Researcher: The target is the hydrogenase maturation peptidase HycI, from unclassified Candidatus Omnitrophota.

Target sequence: MSNLLTAEIDDLLKPAAALTVIICVGNTLRSDDGVGPYIASYLSNSKLLAVIDAGYNPENFIGEAAGLKPGRIVIIDAADFGGKAGEVKVINEGDIPGASLSTHAIPLKVIYHILKEDTASEIKFIGIQPKEVRHGECLSPEVRAAADKIITKIKKEFTDA

Starting nanobody, numbered sequentially like the target: QVQLVETGGGLVQAGGSLRLSCAASGRGTSISLDAWFRQAPGTEREFVALILRKDGTFYADSVKGRFVISRDNDKNMAYLQMNSLKSEDTAIYYCGALGKQKSKGKGEPSFLLYWGQGTQVTVSS

Folding the sequences together gives this model.
């Protein structure tokens, strides 16, 4: 498969003038819902990048993210937007899933609203279309390939000094 | 510290109603949201409903249209009105609150999710 990241997504995954915070969200015990933590596990912080592995409790990291005073916060998680498995899309505020993938987490739409209230940051949501979100610890090949492209892009762009 | 105490649980017949209450107390913490979660034996705790401080309510699909969350900011109370109860609603219900706490130093604000001890709801067929 030769799906390329869109220009909009590429822009979010390279340095800006101010700090970018990436919040990776997901549940590693729920197949493709583990894509956020998978991405976080391959990334390191740099001068212009802070990566937060929030797991399925992003509410616990709102204070950390806000306290870094970033220009931009990018939330990465699995999201069902009707795409093909492994498709990556910037999700508009109105389309952020309410509680579709995990029964334990405070809905990401709520996290988005709290971050908007507590920061001056630009807030963007990158969704990765899952294939499966049942019990299981492995990403599907399509979702893993998408995650690996994101990891590679971030590593290239933020560690290239 | 925020302390949460649930009341209103009990035994009710299917089709009946219950109203759960959650009293919050504590200093130095503003509440950003109140939430209800539940846990049946042998299952993971699941989200039921939440309400934001300003406005906005969110419900799990399994309870939408049957449960109503509300709050009284003056009394620091959150409520869950449960209607048309089913045997599948049998669980321990926990209230939760996301508190925003000012740092004593020049640090970032703290956000913590606090939990009550739970109240049993049993729906008999």

Modeller: All structures here are computed, and their implications for binding are estimates that no experiment has checked.

Researcher: What happens with tyrosine in place of Phe111, in the binder's CDR3?

Modeller: This mutant is predicted to bind better and becomes the current lead. The ring still lies against the target's Ile62, Gly63 and Ile114, and its new hydroxyl hydrogen-bonds to Asp118. The gain probably comes from adding a polar bond without sacrificing packing.

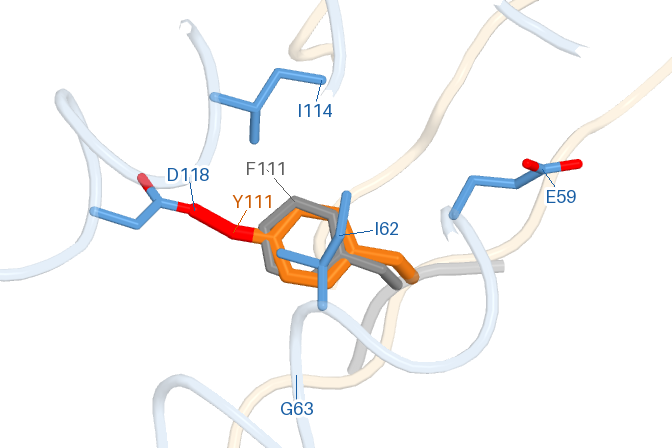
Tyrosine in place of Phe111 near the target's Ile62, Gly63, Ile114 and Asp118, with the old side chain gray, the new one orange and target residues blue. Throughout, dashed lines are the polar contacts of just the one model drawn; some don't hold up in repeat predictions, and the text doesn't count them.

Researcher: And arginine in place of Lys100, in the same loop?

Modeller: The swap is predicted to be tolerated, with no gain, so the lead stands. Lysine forms a salt bridge with the target's Asp118, whereas arginine finds no lasting partner. That bridge apparently contributes little.

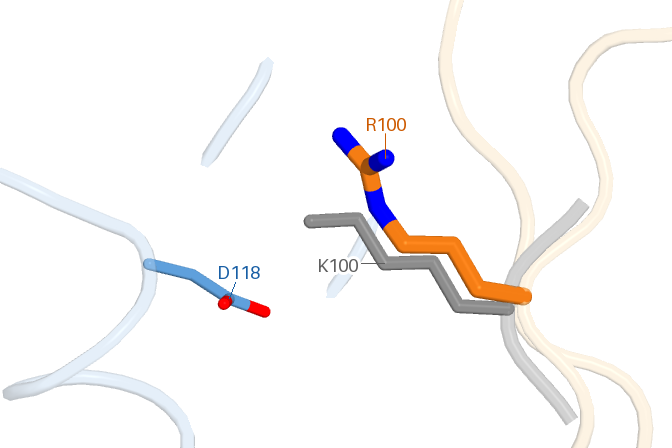
Arginine in place of Lys100, with the target's Asp118.

Researcher: What about histidine in place of Lys54 in CDR2, with serine in place of Pro109 in CDR3?

Modeller: Predicted binding is about the same, and neither is kept. Histidine rests on the target's Glu117, which lysine only grazes. Serine, like proline, just brushes the target around Gly63. The binder's Leu33 also reaches the target's Ile106, without evident benefit.

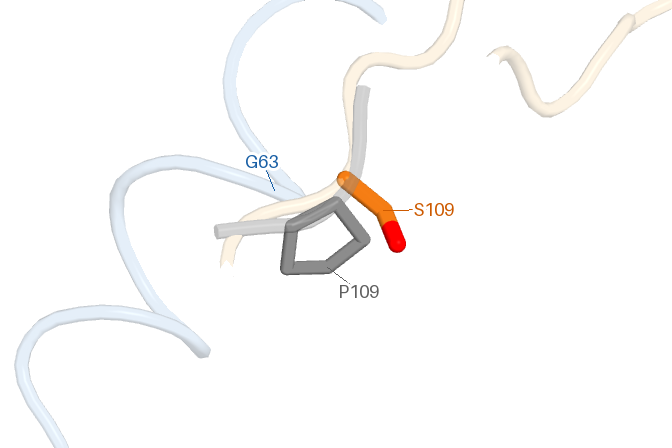
Serine in place of Pro109, with the target's Gly63.

Researcher: How about valine in place of Thr29 and isoleucine in place of Ser30, both in CDR1?

Modeller: The pair is computed to be neutral, leaving the lead as it is. Neither position holds a contact before or after, so the more hydrophobic side chains have no target surface to cover.

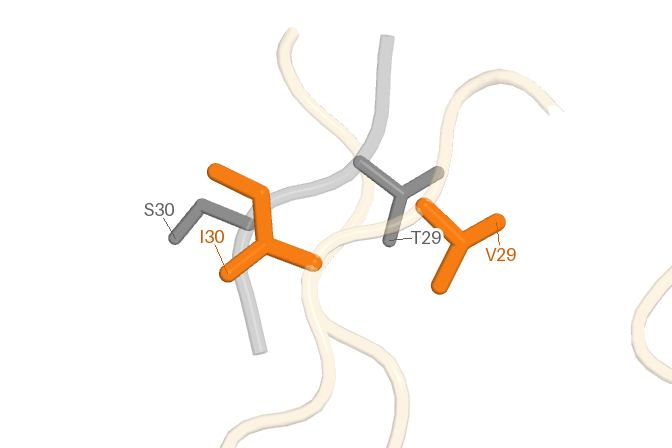
Valine in place of Thr29 and isoleucine in place of Ser30, with no target residue close enough to draw.

Researcher: In CDR2, what do leucine in place of Arg53 and isoleucine in place of Phe58 do?

Modeller: Together they are expected to hurt, and both are dropped. Position 53 stays clear of the target either way. Phe58 covers the target's Lys109 and Val110, but isoleucine reaches only Lys109, and the binder's Tyr111 slips off Gly63. Losing the broad ring is a plausible cause, though the two swaps cannot be separated.

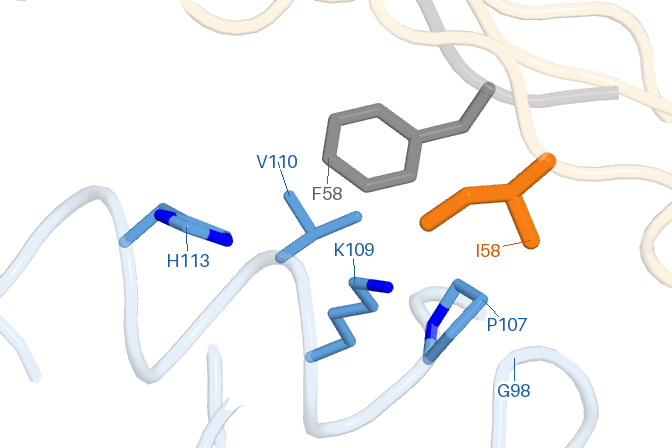
Isoleucine in place of Phe58, with the target's Pro107, Lys109, Val110 and His113.

Researcher: What about arginine in place of Lys54?

Modeller: The modelled interface is no better or worse, so lysine stays. Arginine lies more fully against the target's Glu117 but forms no salt bridge. As with histidine, closer contact here seems to add little.

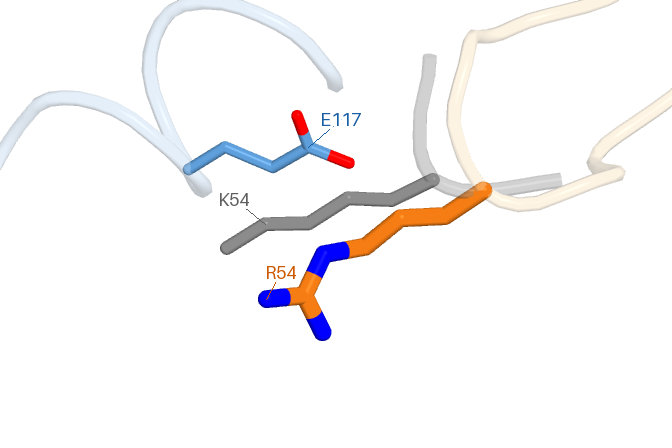
Arginine in place of Lys54, with the target's Glu117.

Researcher: And tyrosine in place of Pro109?

Modeller: The modelled interface improves, making this mutant the current lead. Where proline hardly meets the target's Gly63, tyrosine packs against both Gly63 and Asp118 and hydrogen-bonds to the latter. The binder's Tyr111 gives up Gly63, while its Leu98 gains the target's Glu59. Glycine's lack of a side chain probably lets a ring lie close to the helix, with the hydroxyl reaching the carboxylate.

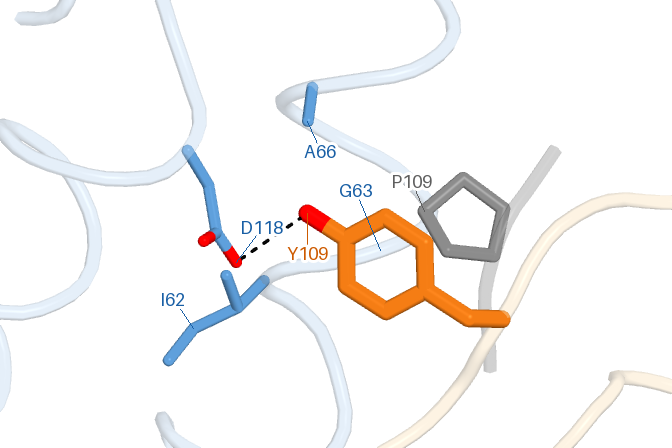
Tyrosine in place of Pro109, with the target's Ile62, Gly63, Ala66 and Asp118.

Researcher: What does threonine in place of Leu98 do in CDR3?

Modeller: It is predicted to be severely damaging, so leucine stays. Leucine sits against the target's Glu59 and Ile106, while the shorter, polar threonine only skims Ile114. The binder shifts, and although its Arg53 gains a salt bridge to Asp118, its Glu44 loses one to the target's Arg30 and its Phe58 leaves Val110. Leu98 may help seat the whole nanobody.

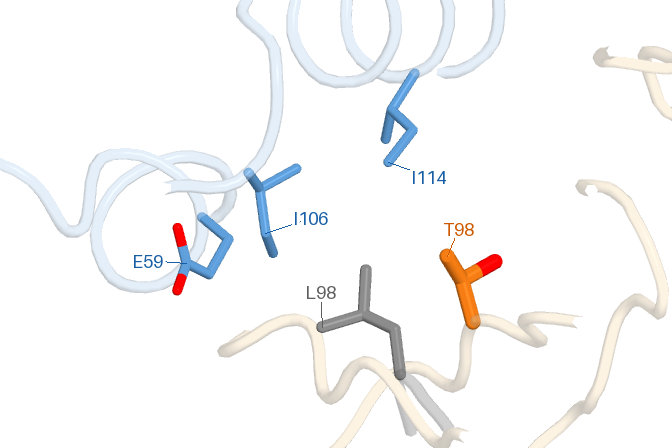
Threonine in place of Leu98, with the target's Glu59, Ile106 and Ile114.

Researcher: And threonine in place of Glu108, further along that loop?

Modeller: Binding is expected to stay much the same, and the lead is unchanged. Neither side chain engages the target consistently, so removing the negative charge appears to matter little.

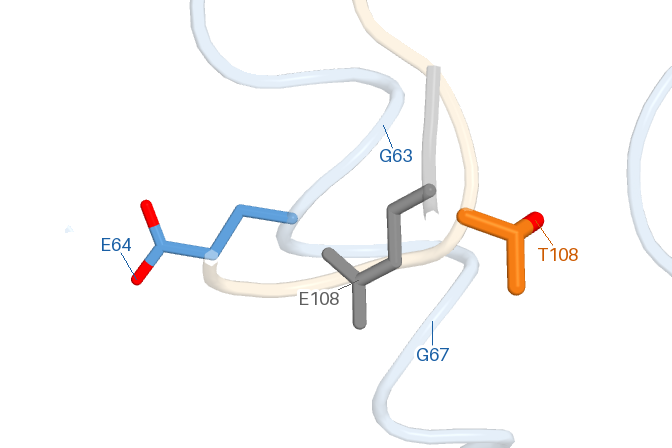
Threonine in place of Glu108, with the target's Gly63, Glu64 and Gly67.

Researcher: Still in CDR3, what about alanine in place of Tyr111 with phenylalanine in place of Leu113?

Modeller: This mutant is predicted to bind far worse and is set aside. Alanine loses tyrosine's packing on the target's Ile62 and Ile114 and its hydrogen bond to Asp118, merely brushing Gly63. Phenylalanine meets the target's Glu59, whereas leucine only grazes Ala105. The binder's Leu33 and Phe37 gain contacts, but its Leu98 and Tyr109 lose packing. Removing the tyrosine is the likely cost, although the new phenylalanine could contribute.

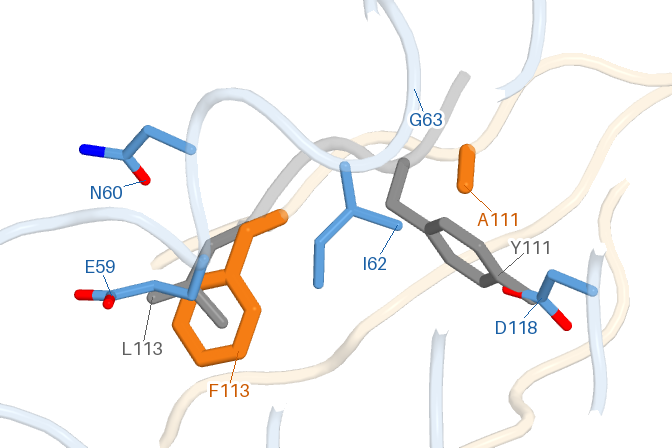
Alanine in place of Tyr111 and phenylalanine in place of Leu113, with the old binder laid onto the new pose near the target's Glu59, Ile62, Gly63 and Asp118.

Researcher: How do tyrosine in place of Phe58 and tryptophan in place of Tyr109 fare?

Modeller: The modelled interface deteriorates sharply, so neither is carried forward. Tyr58 keeps the contacts with the target's Lys109 and Val110. Tryptophan covers the target's Gly63, Ala66 and Asp118 but lacks the hydrogen bond to Asp118. That loss may matter, yet the contacts hardly explain so large a drop, and either swap could be responsible.

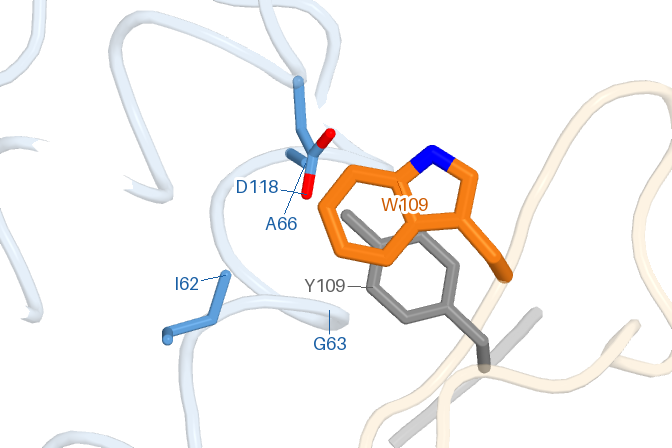
Tryptophan in place of Tyr109, with the target's Ile62, Gly63, Ala66 and Asp118.

Researcher: What about lysine in place of Ser32 in CDR1, plus lysine in place of Gly56 in CDR2?

Modeller: The combination is computed to be favorable and becomes the current lead. Neither original residue has a steady contact. Lys32 lays its carbon chain on the target's Ile114 and forms salt bridges with Glu117 and Asp118, a good match for an acidic pair beside a hydrophobic residue. Lys56 rests on the target's His113, and the binder's Lys106 gains a salt bridge to Glu64. How the benefit divides between the swaps is unknown.

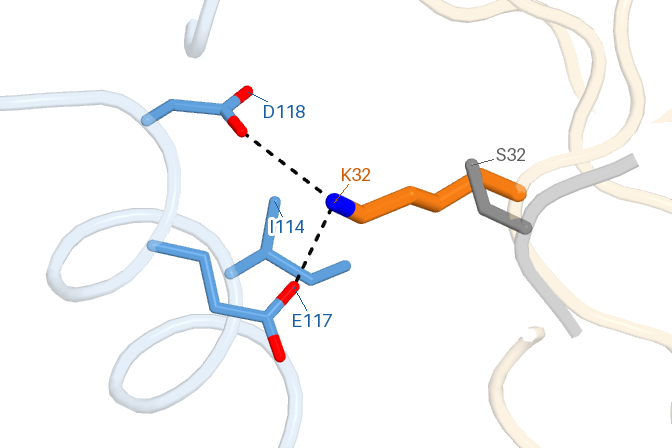
Lysine in place of Ser32, with the target's Ile114, Glu117 and Asp118.

Researcher: And histidine in place of Tyr109?

Modeller: That is expected to hurt, so tyrosine remains. In the lead it covers the target's Gly63 and Ala66 and hydrogen-bonds to Asp118. Histidine makes only glancing contact with Gly63 and Glu64, probably because it is too short. The binder's Lys106 also loses its salt bridge, though its Leu33 gains the target's Ile106.

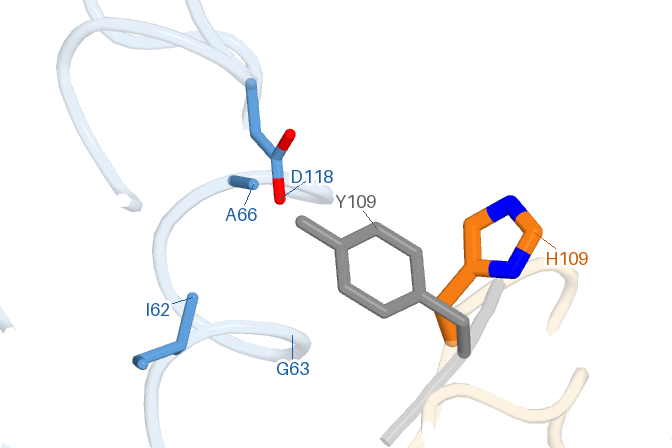
Histidine in place of Tyr109, with the target's Ile62, Gly63, Ala66 and Asp118.

Researcher: What happens with phenylalanine in place of Leu98?

Modeller: It is computed to be strongly unfavorable and is not kept. The ring retains the target's Glu59 and adds Ile62 and Ile114. However, the binder's Lys32 comes off Ile114, its Lys56 leaves His113, and its Glu44 loses the bridge to Arg30. Taken with the threonine mutant, this suggests that the site needs leucine's size and shape.

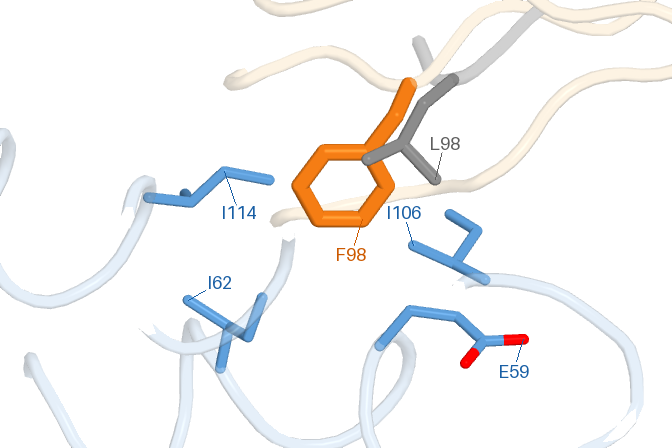
Phenylalanine in place of Leu98, with the target's Glu59, Ile62, Ile106 and Ile114.

Researcher: How about asparagine in place of Tyr109?

Modeller: The mutant is predicted to bind worse, and the lead stands. Asn109 makes a backbone-to-backbone hydrogen bond with the target's Glu64, but the packing on Gly63 and Ala66 and the bond to Asp118 are gone. Of the residues tried here, only tyrosine supplies both, which probably explains its advantage.

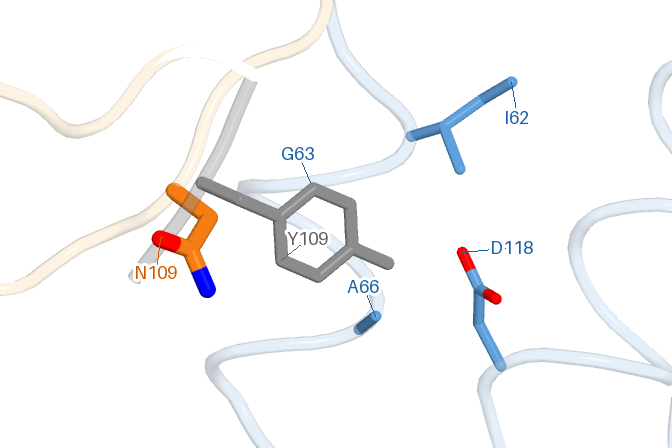
Asparagine in place of Tyr109, with the target's Ile62, Gly63, Ala66 and Asp118.

Researcher: In CDR1, what does glutamate in place of Leu33 do?

Modeller: The swap is predicted to be damaging and is dropped. Leucine lightly touches the target's Val110 and Ile114, and glutamate only the latter. Next door, the binder's Lys32 loses its packing and both salt bridges, which new contacts from its Arg53, Tyr109 and Tyr111 apparently cannot offset. A negative charge may sit poorly near this acidic patch or draw the lysine away.

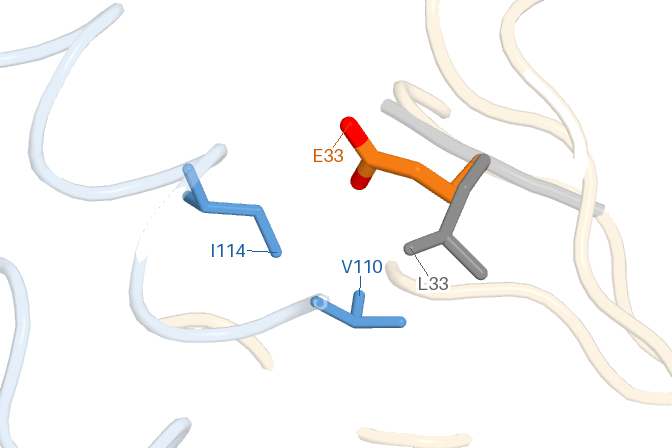
Glutamate in place of Leu33, with the target's Val110 and Ile114.

Researcher: And alanine in place of Leu33, with leucine in place of Ser103 in CDR3?

Modeller: The pair is predicted to be advantageous, and this mutant becomes the current lead. Alanine gives up leucine's faint contacts, and position 103 has no steady partner before or after. Elsewhere, the binder's Ser110 hydrogen-bonds to the backbone of the target's Asn60 and its Tyr111 reaches Glu59, while its Lys106 lets go of Glu64. The effect seems indirect, perhaps a resettling of CDR3, and neither swap can be credited alone.

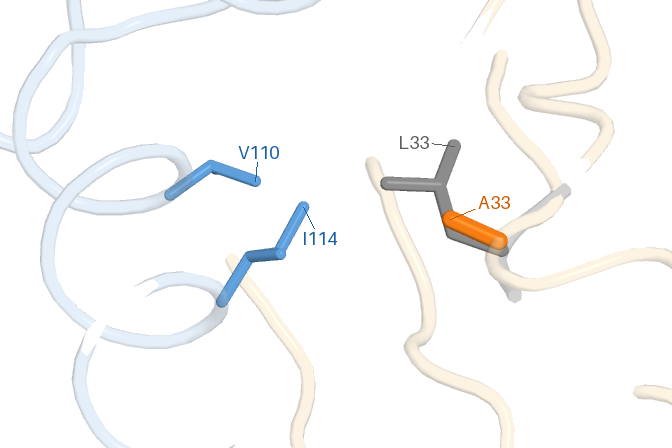
Alanine in place of Leu33, with the target's Val110 and Ile114.

Researcher: Which design is best overall?

Modeller: That last mutant, which is predicted to bind far better than the starting nanobody and has a confidently modelled interface. It carries forward Lys32, Ala33, Lys56, Leu103, Tyr109 and Tyr111.

Final sequence: QVQLVETGGGLVQAGGSLRLSCAASGRGTSIKADAWFRQAPGTEREFVALILRKDKTFYADSVKGRFVISRDNDKNMAYLQMNSLKSEDTAIYYCGALGKQKLKGKGEYSYLLYWGQGTQVTVSS

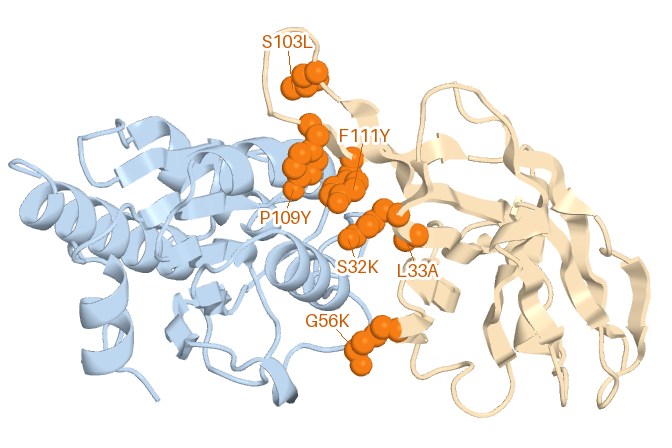
The final complex, with the target pale blue, the binder pale orange and side chains that differ from the start as orange spheres.

Researcher: So what does this target want from a binder?

Modeller: The predictions favor pairing hydrophobic packing with polar bonds to the target's acidic residues. Tyrosines at binder positions 109 and 111 cover the target's Ile62, Gly63, Ala66 and Ile114 between them, and both hydrogen-bond to Asp118. Lysine at 32 pairs with Glu117 and Asp118, in a design that also has lysine at 56 against the target's His113.

The models also favor leucine at binder position 98, against Glu59, and keeping phenylalanine at 58, over the target's Lys109 and Val110, though the latter is never changed alone. The binder's framework adds Phe47 on the target's Pro107 and a salt bridge from Glu44 to Arg30.

In the binder, they argue against threonine or phenylalanine at 98, glutamate at 33, and any replacement that costs either tyrosine its packing or hydrogen bond. Extra contacts are not expected to help when they displace the ones that seat the nanobody.